Sequence edits in a nanobody designed against an actinomycete tetratricopeptide repeat protein

The nanobody covered a mostly helical surface of its target, a tetratricopeptide repeat-containing protein from Actinomycetes. Leucine, phenylalanine and tryptophan side chains lay there among charged and polar residues, and a few loop positions completed the site. All structures and affinity changes described here came from computation, and however reasonable they appear, none was measured.

Target sequence, possibly a single domain of the protein: MTNDATYMMDGSTAVARMLHRMGRWDEALALLPTDAVAERAEILVDRHWWRLDGAAAAEEAVSALQPSDPVLAGFLSAQIRYTRLLFSLDPLPEDFQRAREDFTTATADPRLTGWATFWLGVLADNIDKDPDAAKTAYRQALGHAQEHGDALLESYAVRHIGAHLLERDREQGIAQLRRSYHLRASLGARPQTAAAALTLAGELPPGAETDQLREISGLTARELQLTWLLRAL

Starting nanobody: QVQLQESGGGLVQAGGSLRLSCAASGSRSNFIYETWYRQAPGKQREWVATMYGEEKFNYASSVEGRFTLSRDNAKNTVYLQMNSLKPEDTAVYYCNLLYLGLGYWGQGTQVTVSS

The two are predicted to dock like this:
Amino acid sequence: MTNDATYMMDGSTAVARMLHRMGRWDEALALLPTDAVAERAEILVDRHWWRLDGAAAAEEAVSALQPSDPVLAGFLSAQIRYTRLLFSLDPLPEDFQRAREDFTTATADPRLTGWATFWLGVLADNIDKDPDAAKTAYRQALGHAQEHGDALLESYAVRHIGAHLLERDREQGIAQLRRSYHLRASLGARPQTAAAALTLAGELPPGAETDQLREISGLTARELQLTWLLRAL
Amino acid sequence: QVQLQESGGGLVQAGGSLRLSCAASGSRSNFIYETWYRQAPGKQREWVATMYGEEKFNYASSVEGRFTLSRDNAKNTVYLQMNSLKPEDTAVYYCNLLYLGLGYWGQGTQVTVSS
Repeated sequence: MTNDATYMMDGSTAVARMLHRMGRWDEALALLPTDAVAERAEILVDRHWWRLDGAAAAEEAVSALQPSDPVLAGFLSAQIRYTRLLFSLDPLPEDFQRAREDFTTATADPRLTGWATFWLGVLADNIDKDPDAAKTAYRQALGHAQEHGDALLESYAVRHIGAHLLERDREQGIAQLRRSYHLRASLGARPQTAAAALTLAGELPPGAETDQLREISGLTARELQLTWLLRAL
Repeated sequence: QVQLQESGGGLVQAGGSLRLSCAASGSRSNFIYETWYRQAPGKQREWVATMYGEEKFNYASSVEGRFTLSRDNAKNTVYLQMNSLKPEDTAVYYCNLLYLGLGYWGQGTQVTVSS
């Protein structure tokens, strides 16, 4: 055994990624070696998104990543900027333009094309009031997700496509929201499953199914401290 | 589906007041975040104020102390009370109601503040 730290990092990194998927951010971070700069930044930015706290830690982790992977650092910084804009966490005057630029740059990186295209979609939809650009971006992100087998990205794309369909084809809109829920649940993506459950319950008639969906959402949101989801309960 | 209608805009002299309303209709009425934006001609849309829950209010520095958010849950309506208006407050005002990562936009209401 000549490189024990490297082998432990590979195994620990794999388990950390599983914990991250499950919304166990702090446990995932505890398993990472000190030099897992990219993984640490991804987890801290994601935790900040769900809990709306820890902005300084997320920003520090992105800054530490910048020298070795400036495109990924820009992509993650843009998510922090989007979180400020969406949730009114003291957004900076340049946040919109810089988030748009950094997501756009990230679309040219094969690691990030699908996700960056999706984030441009929500930026257009929720911040820029441009639903046509948003729908185009969601369709492109969906195509990328299906081509590359990225079921989590697919679940995000169909959630937003489904929402846009509710107005003109409610049955198909609900079908897409159900697909998003099932994809997330099958992946063990617990924060996303909780959000999808509450989204779906809000579009179905009151009854046993919606009671169960709200219960699942509430239990998970409390366990994982999903701040913006708890505020919706 | 959710439909938003802004109202309450108009022409007012500097120093005056207006109250904007954002009425939501449709099957969902428990929005988490209620945000006002404004856009002057030829300028980028800018954030004005956000409310979530009963006790969390954030205002842009340019309006803090002059603008106040409130909500009437029975009417499913959000209000922006604008006092001490200045000519630089002239813009189309948009409400945005956020629920679970999706924002719903109104069509906008014009506010014009004359000097």

Residues were numbered sequentially along each chain, without an antibody numbering scheme. The starting model engaged the target through all three binding loops (CDR1, CDR2 and CDR3) and part of the framework. Each step was compared with the parent sequence, meaning the best design up to that point, and edits were carried forward only where stated.

Step 1. L100Y ranked far lower than the parent sequence. In CDR3, Leu100 had rested against target Leu198, Thr199, Trp228 and Ala232, while its backbone hydrogen-bonded to target Arg159. The tyrosine variant could not be placed reliably, so its contacts were unknown. A long, rigid ring ending in a hydroxyl may have fitted this largely nonpolar patch poorly.

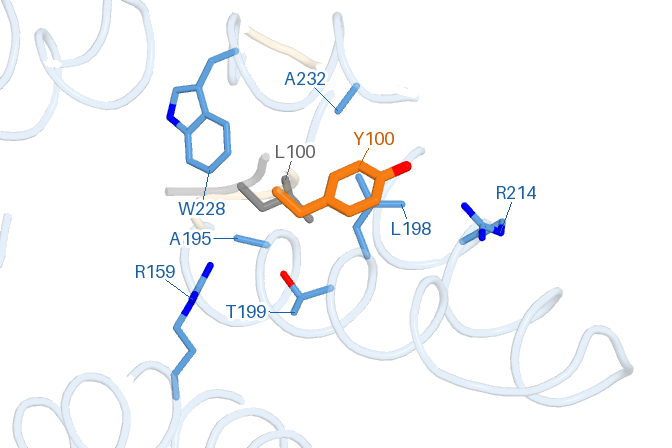
L100Y near target Arg159, Leu198, Thr199, Trp228 and Ala232, with the old side chain in gray, the new one in orange and target residues in blue. Only one of the repeated predictions is pictured each time, with dashes for its possible hydrogen bonds; the text goes by what most predictions agree on, which may be fewer bonds.

Step 2. Y33I was expected to reduce affinity. Tyr33 in CDR1 had lain against target Phe87 and hydrogen-bonded to target Arg231, whereas the variant gave no dependable binding geometry. Isoleucine has neither an aromatic ring nor a hydroxyl, and probably could not serve both a nonpolar and a charged neighbor.

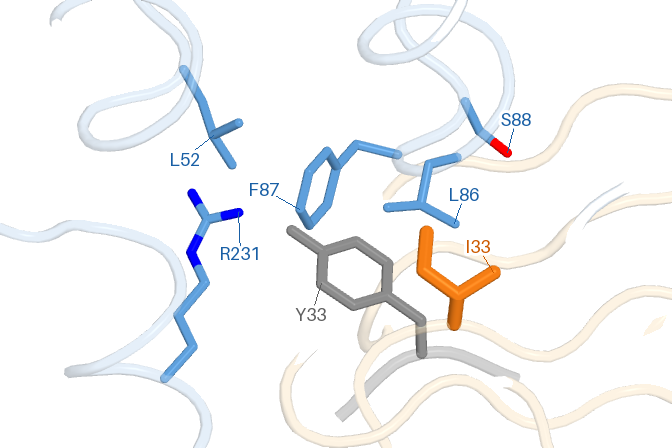
Y33I beside target Leu52, Leu86, Phe87 and Arg231.

Step 3. With L102H, predicted affinity was higher. Leu102 in CDR3 had only grazed target Asp125, Asn126, Arg159, His160 and Ala163, but histidine settled against target Ala163 and His164. Its flat, polar ring plausibly suited these mostly polar surroundings better than a branched hydrocarbon. The variant became the parent sequence.

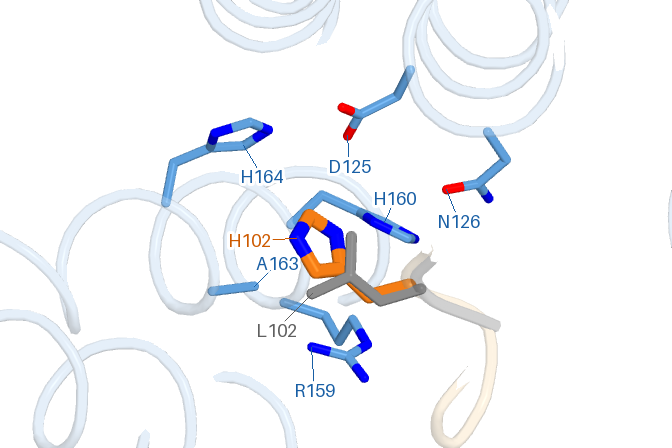
L102H among target Asp125, Asn126, Arg159, His160, Ala163 and His164.

Step 4. N96H+H102N ranked much lower. In the parent's CDR3, Asn96 had made marginal contact with target Asn126, and His102 had met target Ala163 and His164. How the variant would sit on the target was uncertain. Losing the ring at 102 or adding bulk at 96 could have been responsible, and the paired edits did not distinguish the two.

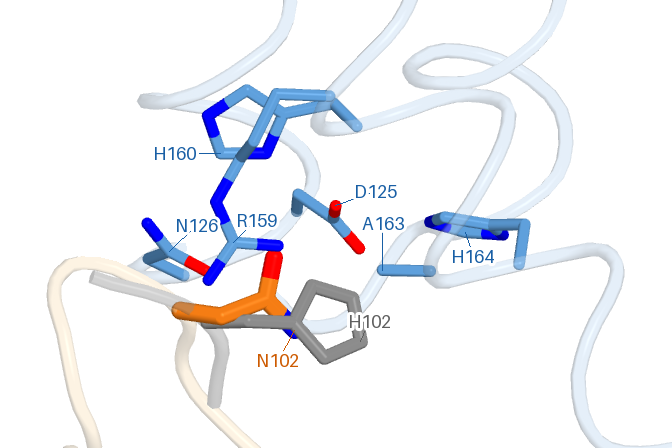
H102N with target Asn126, Arg159, Ala163 and His164.

Step 5. G53S+F57L left predicted affinity essentially unchanged. Neither CDR2 position held a persistent contact with the target before or after the edits, which was consistent with their tolerance of new side chains.

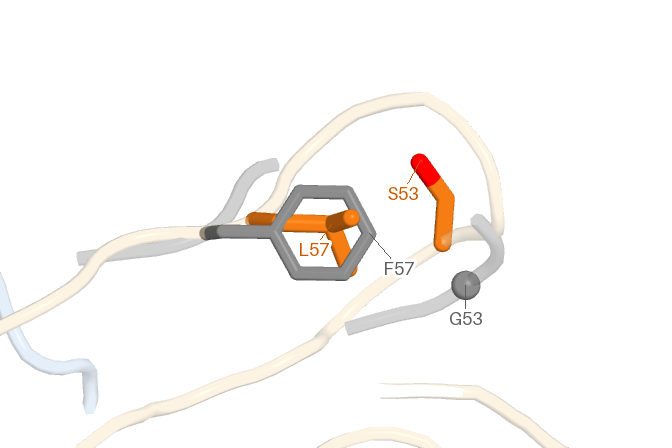
G53S+F57L, with no target residue near enough to be drawn.

Step 6. R28Y+G103Y was expected to reduce affinity sharply. Arg28 in CDR1 had formed a salt bridge with target Glu203, and the backbone of Gly103 in CDR3 had hydrogen-bonded to target Asn126. No trustworthy arrangement emerged for the variant. Tyrosine removed the positive charge at one position and added a large ring at the other, so either edit could have contributed.

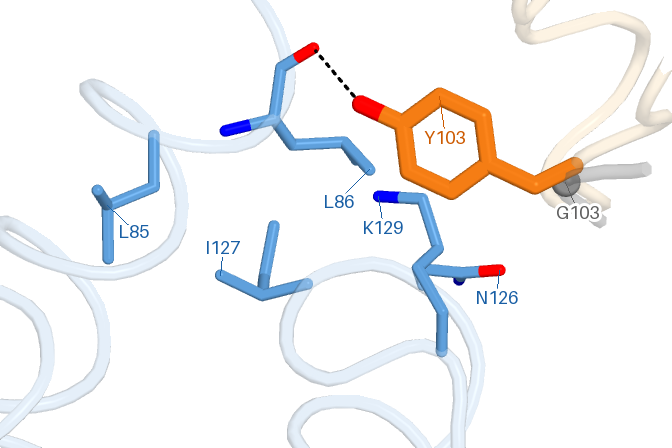
G103Y near target Leu86, Asn126, Ile127 and Lys129.

Step 7. Predicted affinity was far lower with G103I. Ile103 kept the backbone hydrogen bond to target Asn126 and added packing against that residue and target Leu86. Elsewhere, however, binder Leu100, His102 and Trp105 lost their contacts with target Trp228, Ala163 and Ile127, respectively. Making room for a bulky side chain seemed to shift the surrounding loop, an interpretation that also fitted the tyrosine in step 6.

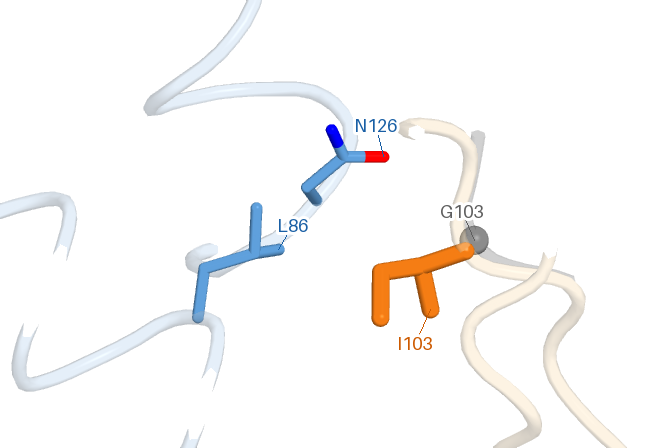
G103I beside target Leu86 and Asn126.

Step 8. R28K+L98F ranked far below the parent sequence. Binder Arg28 had paired with target Glu203, and Leu98 in CDR3 had nestled against target Leu86 and Phe87. The variant's placement was too uncertain to assign contacts. Although both edits preserved chemical class, lysine might not have reproduced the reach and hydrogen bonding of arginine, or phenylalanine might have crowded its neighbors.

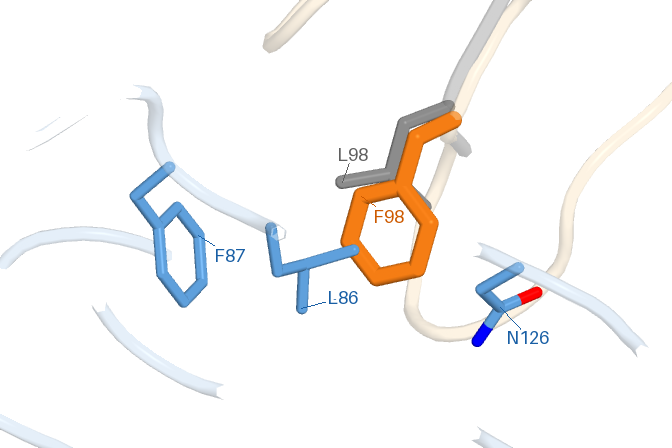
L98F with target Leu86, Phe87 and Asn126.

Step 9. For Y33S+N58K, predicted affinity was lower. Ser33 gave up the tyrosine's contacts with target Phe87 and Arg231 and only brushed target Leu86. In CDR2, Asn58 had touched target Ser88 and hydrogen-bonded to its backbone, whereas Lys58 formed a salt bridge with target Asp90. Binder Ile32 also exchanged its contact with target Ala232 for one with Phe87. Given step 2, loss of the tyrosine was a likely cause, although the effect of the lysine was not isolated.

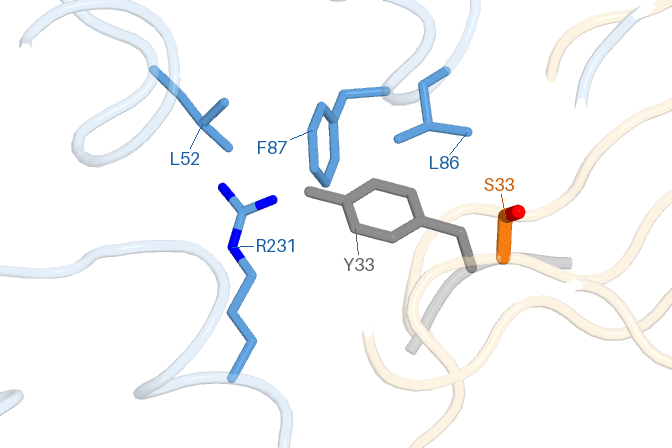
Y33S near target Leu52, Leu86, Phe87 and Arg231.

Step 10. R28Y+N96S was expected to reduce affinity greatly. The edits replaced the arginine paired with target Glu203 and the asparagine that skimmed target Asn126, and the complex could not be modelled with confidence. R28Y was shared with step 6, which cast suspicion on the lost charge. Position 96 had also changed in step 4, however, so it remained a candidate too.

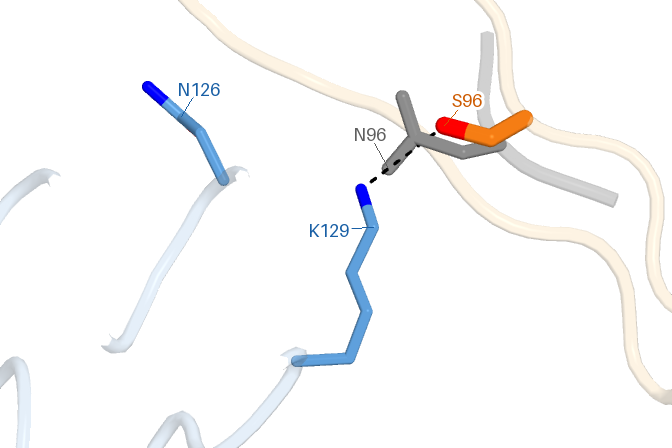
N96S beside target Asn126 and Lys129.

Step 11. N58R ranked about level with the parent sequence. Arg58 retained the hydrogen bond to the backbone of target Ser88, though not the asparagine's close packing against that residue. The position appeared to accept a longer hydrogen-bond donor without benefiting from it.

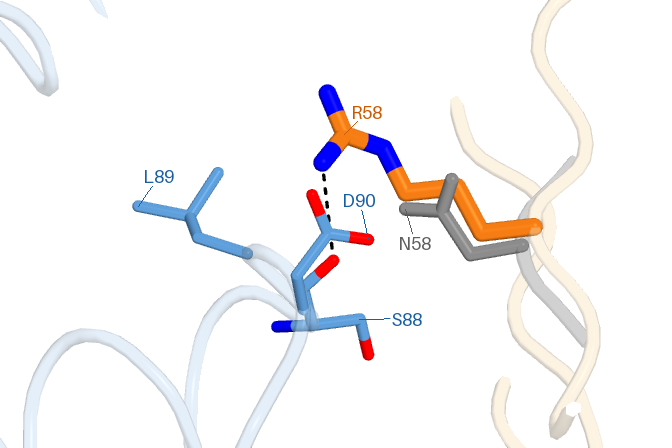
N58R alongside target Ser88, Leu89 and Asp90.

Step 12. E54D had no appreciable effect on predicted affinity. Neither acidic side chain at this CDR2 position engaged the target consistently. Binder Arg28 gained packing against target Gly202 and a hydrogen bond to its backbone, but these additions brought no clear advantage.

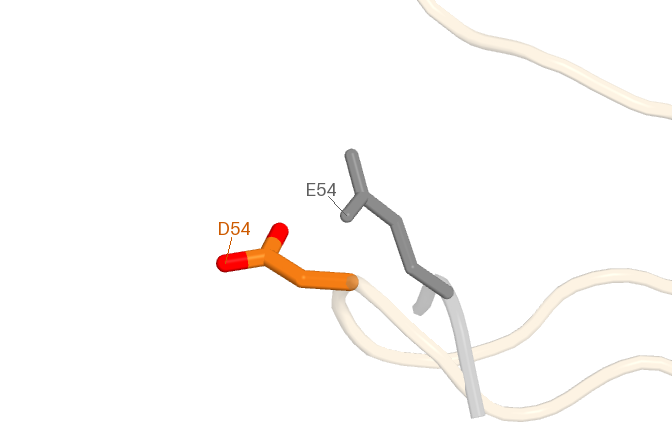
E54D, with no target residue within drawing range.

Step 13. L100G ranked lower. Glycine preserved the backbone hydrogen bond to target Arg159 but lost the leucine's packing against target Leu198, Thr199 and Trp228. A new contact between framework Trp47 and target Ser88 apparently did not compensate. Together with step 1, this suggested that the patch preferred a medium-sized nonpolar side chain, with glycine leaving it unfilled and tyrosine overfilling it.

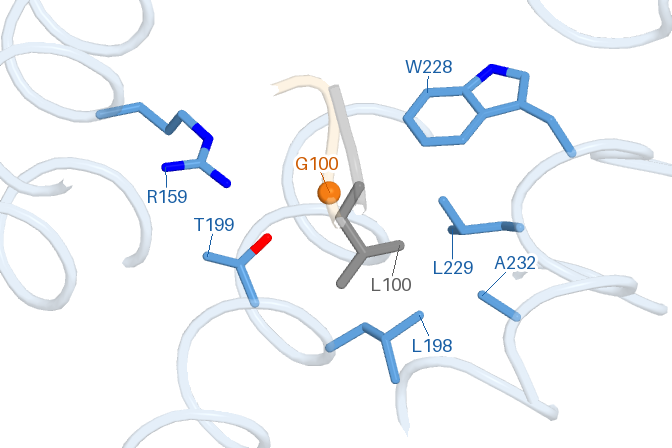
L100G with target Arg159, Leu198, Thr199, Trp228 and Ala232.

Step 14. I32V+G101L was expected to enhance affinity. Val32 in CDR1 met target Arg231 and Ala232, as isoleucine had. In CDR3, Leu101 kept the glycine's backbone hydrogen bond to target Asn126 and extended its side chain against target Trp49, Phe87 and Trp228. Burial of leucine among these aromatic rings was a plausible source of the gain, but neither edit was tested alone. Both joined His102 in the parent sequence.

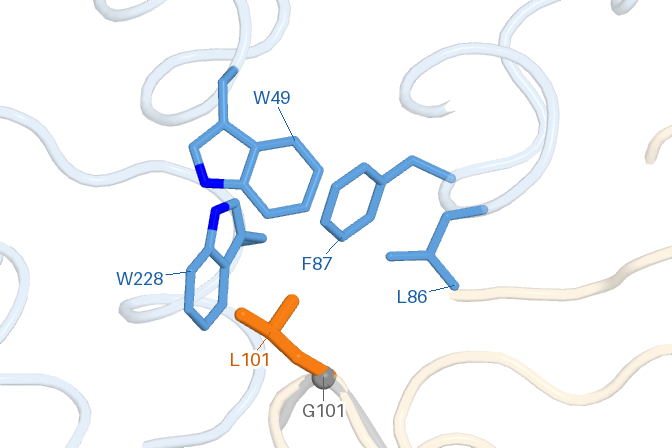
G101L among target Trp49, Leu86, Phe87 and Trp228.

Step 15. Predicted affinity was lower after F31I+L100G. Gly100 lost the leucine's contacts with target Leu198, Thr199 and Ala232, and the hydrogen bond to target Arg159 faded to a glancing contact. In CDR1, Phe31 had made no lasting contact, and Ile31 only just reached target Arg231 and Ala232. Binder Ser29 and Asn30 gained hydrogen bonds to target Arg214 and the Leu198 backbone, respectively. Meanwhile, binder Arg28 lost its salt bridge, Val32 its packing against target Arg231, and Asn58 its bond to the target Ser88 backbone. The decline agreed with step 13, although the role of F31I in the rearrangement was unresolved.

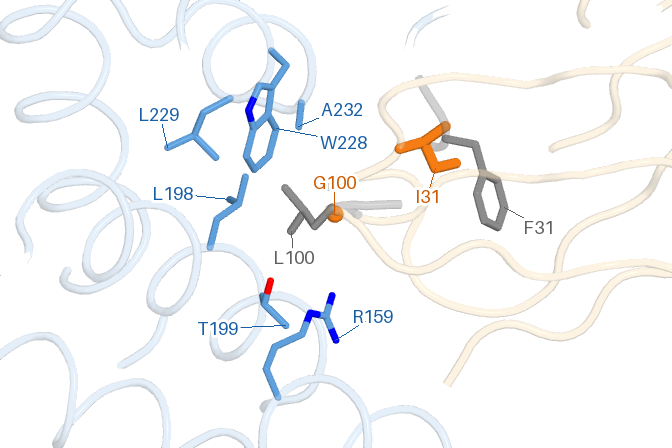
F31I+L100G, shown with target Arg159, Leu198, Thr199, Trp228 and Ala232.

Step 16. R28L+F31I ranked lower than the parent sequence. Leu28 could not form the salt bridge to target Glu203 and found no stable partner in its place, while position 31 had no sustained target contact as either residue. The lost charge pair was the simplest explanation, though an effect of Ile31 on loop shape could not be excluded.

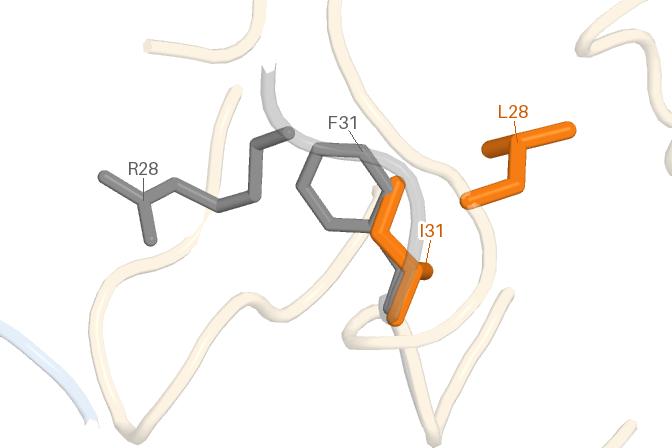
R28L+F31I with the old binder superimposed on the new pose and no target residue close enough to appear.

The best design overall was that of step 14, which carried I32V+G101L+L102H. It ranked far higher than the starting nanobody, and its interface was predicted with confidence.

Final nanobody: QVQLQESGGGLVQAGGSLRLSCAASGSRSNFVYETWYRQAPGKQREWVATMYGEEKFNYASSVEGRFTLSRDNAKNTVYLQMNSLKPEDTAVYYCNLLYLLHGYWGQGTQVTVSS

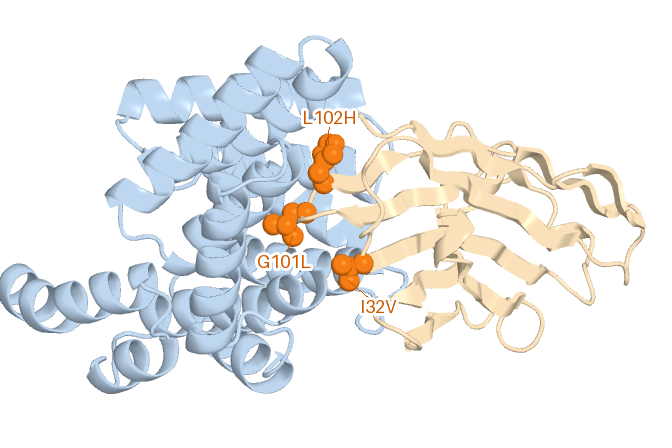
The whole final complex, with the target in pale blue, the binder in pale orange and the side chains changed by I32V+G101L+L102H as orange spheres.

Overall, the predictions favored a CDR3 that covered the target's nonpolar residues with medium-sized aliphatic side chains. Binder Leu98 lay against target Leu86, Leu100 against target Leu198, Thr199 and Ala232, and Leu101 among target Trp49, Phe87 and Trp228. Histidine was preferred at 102, beside target Ala163 and His164, and glycine at 103. Backbone hydrogen bonds tied this loop to target Asn126 and Arg159.

Around that core, the favored design kept an aromatic hydrogen-bonding residue, Tyr33, against target Phe87 and Arg231, a small branched residue at 32, and a positively charged Arg28 opposite target Glu203. Position 58 accepted asparagine or arginine as a donor to the target Ser88 backbone. Framework Arg45, Tyr94 and Trp105 covered the target stretch from Asp125 to Lys129, but were never varied.

The predictions argued against bulk at binder position 103, tyrosine or glycine at 100, and loss of the tyrosine at 33. Replacing Arg28, Asn96 or Leu98 was also disfavored, though only on the evidence of paired edits, while changes at the noncontacting positions 53, 54 and 57 made little difference. New contacts alone were not enough: the predictions favored side chains that filled available space against the target while leaving the surrounding interface largely intact.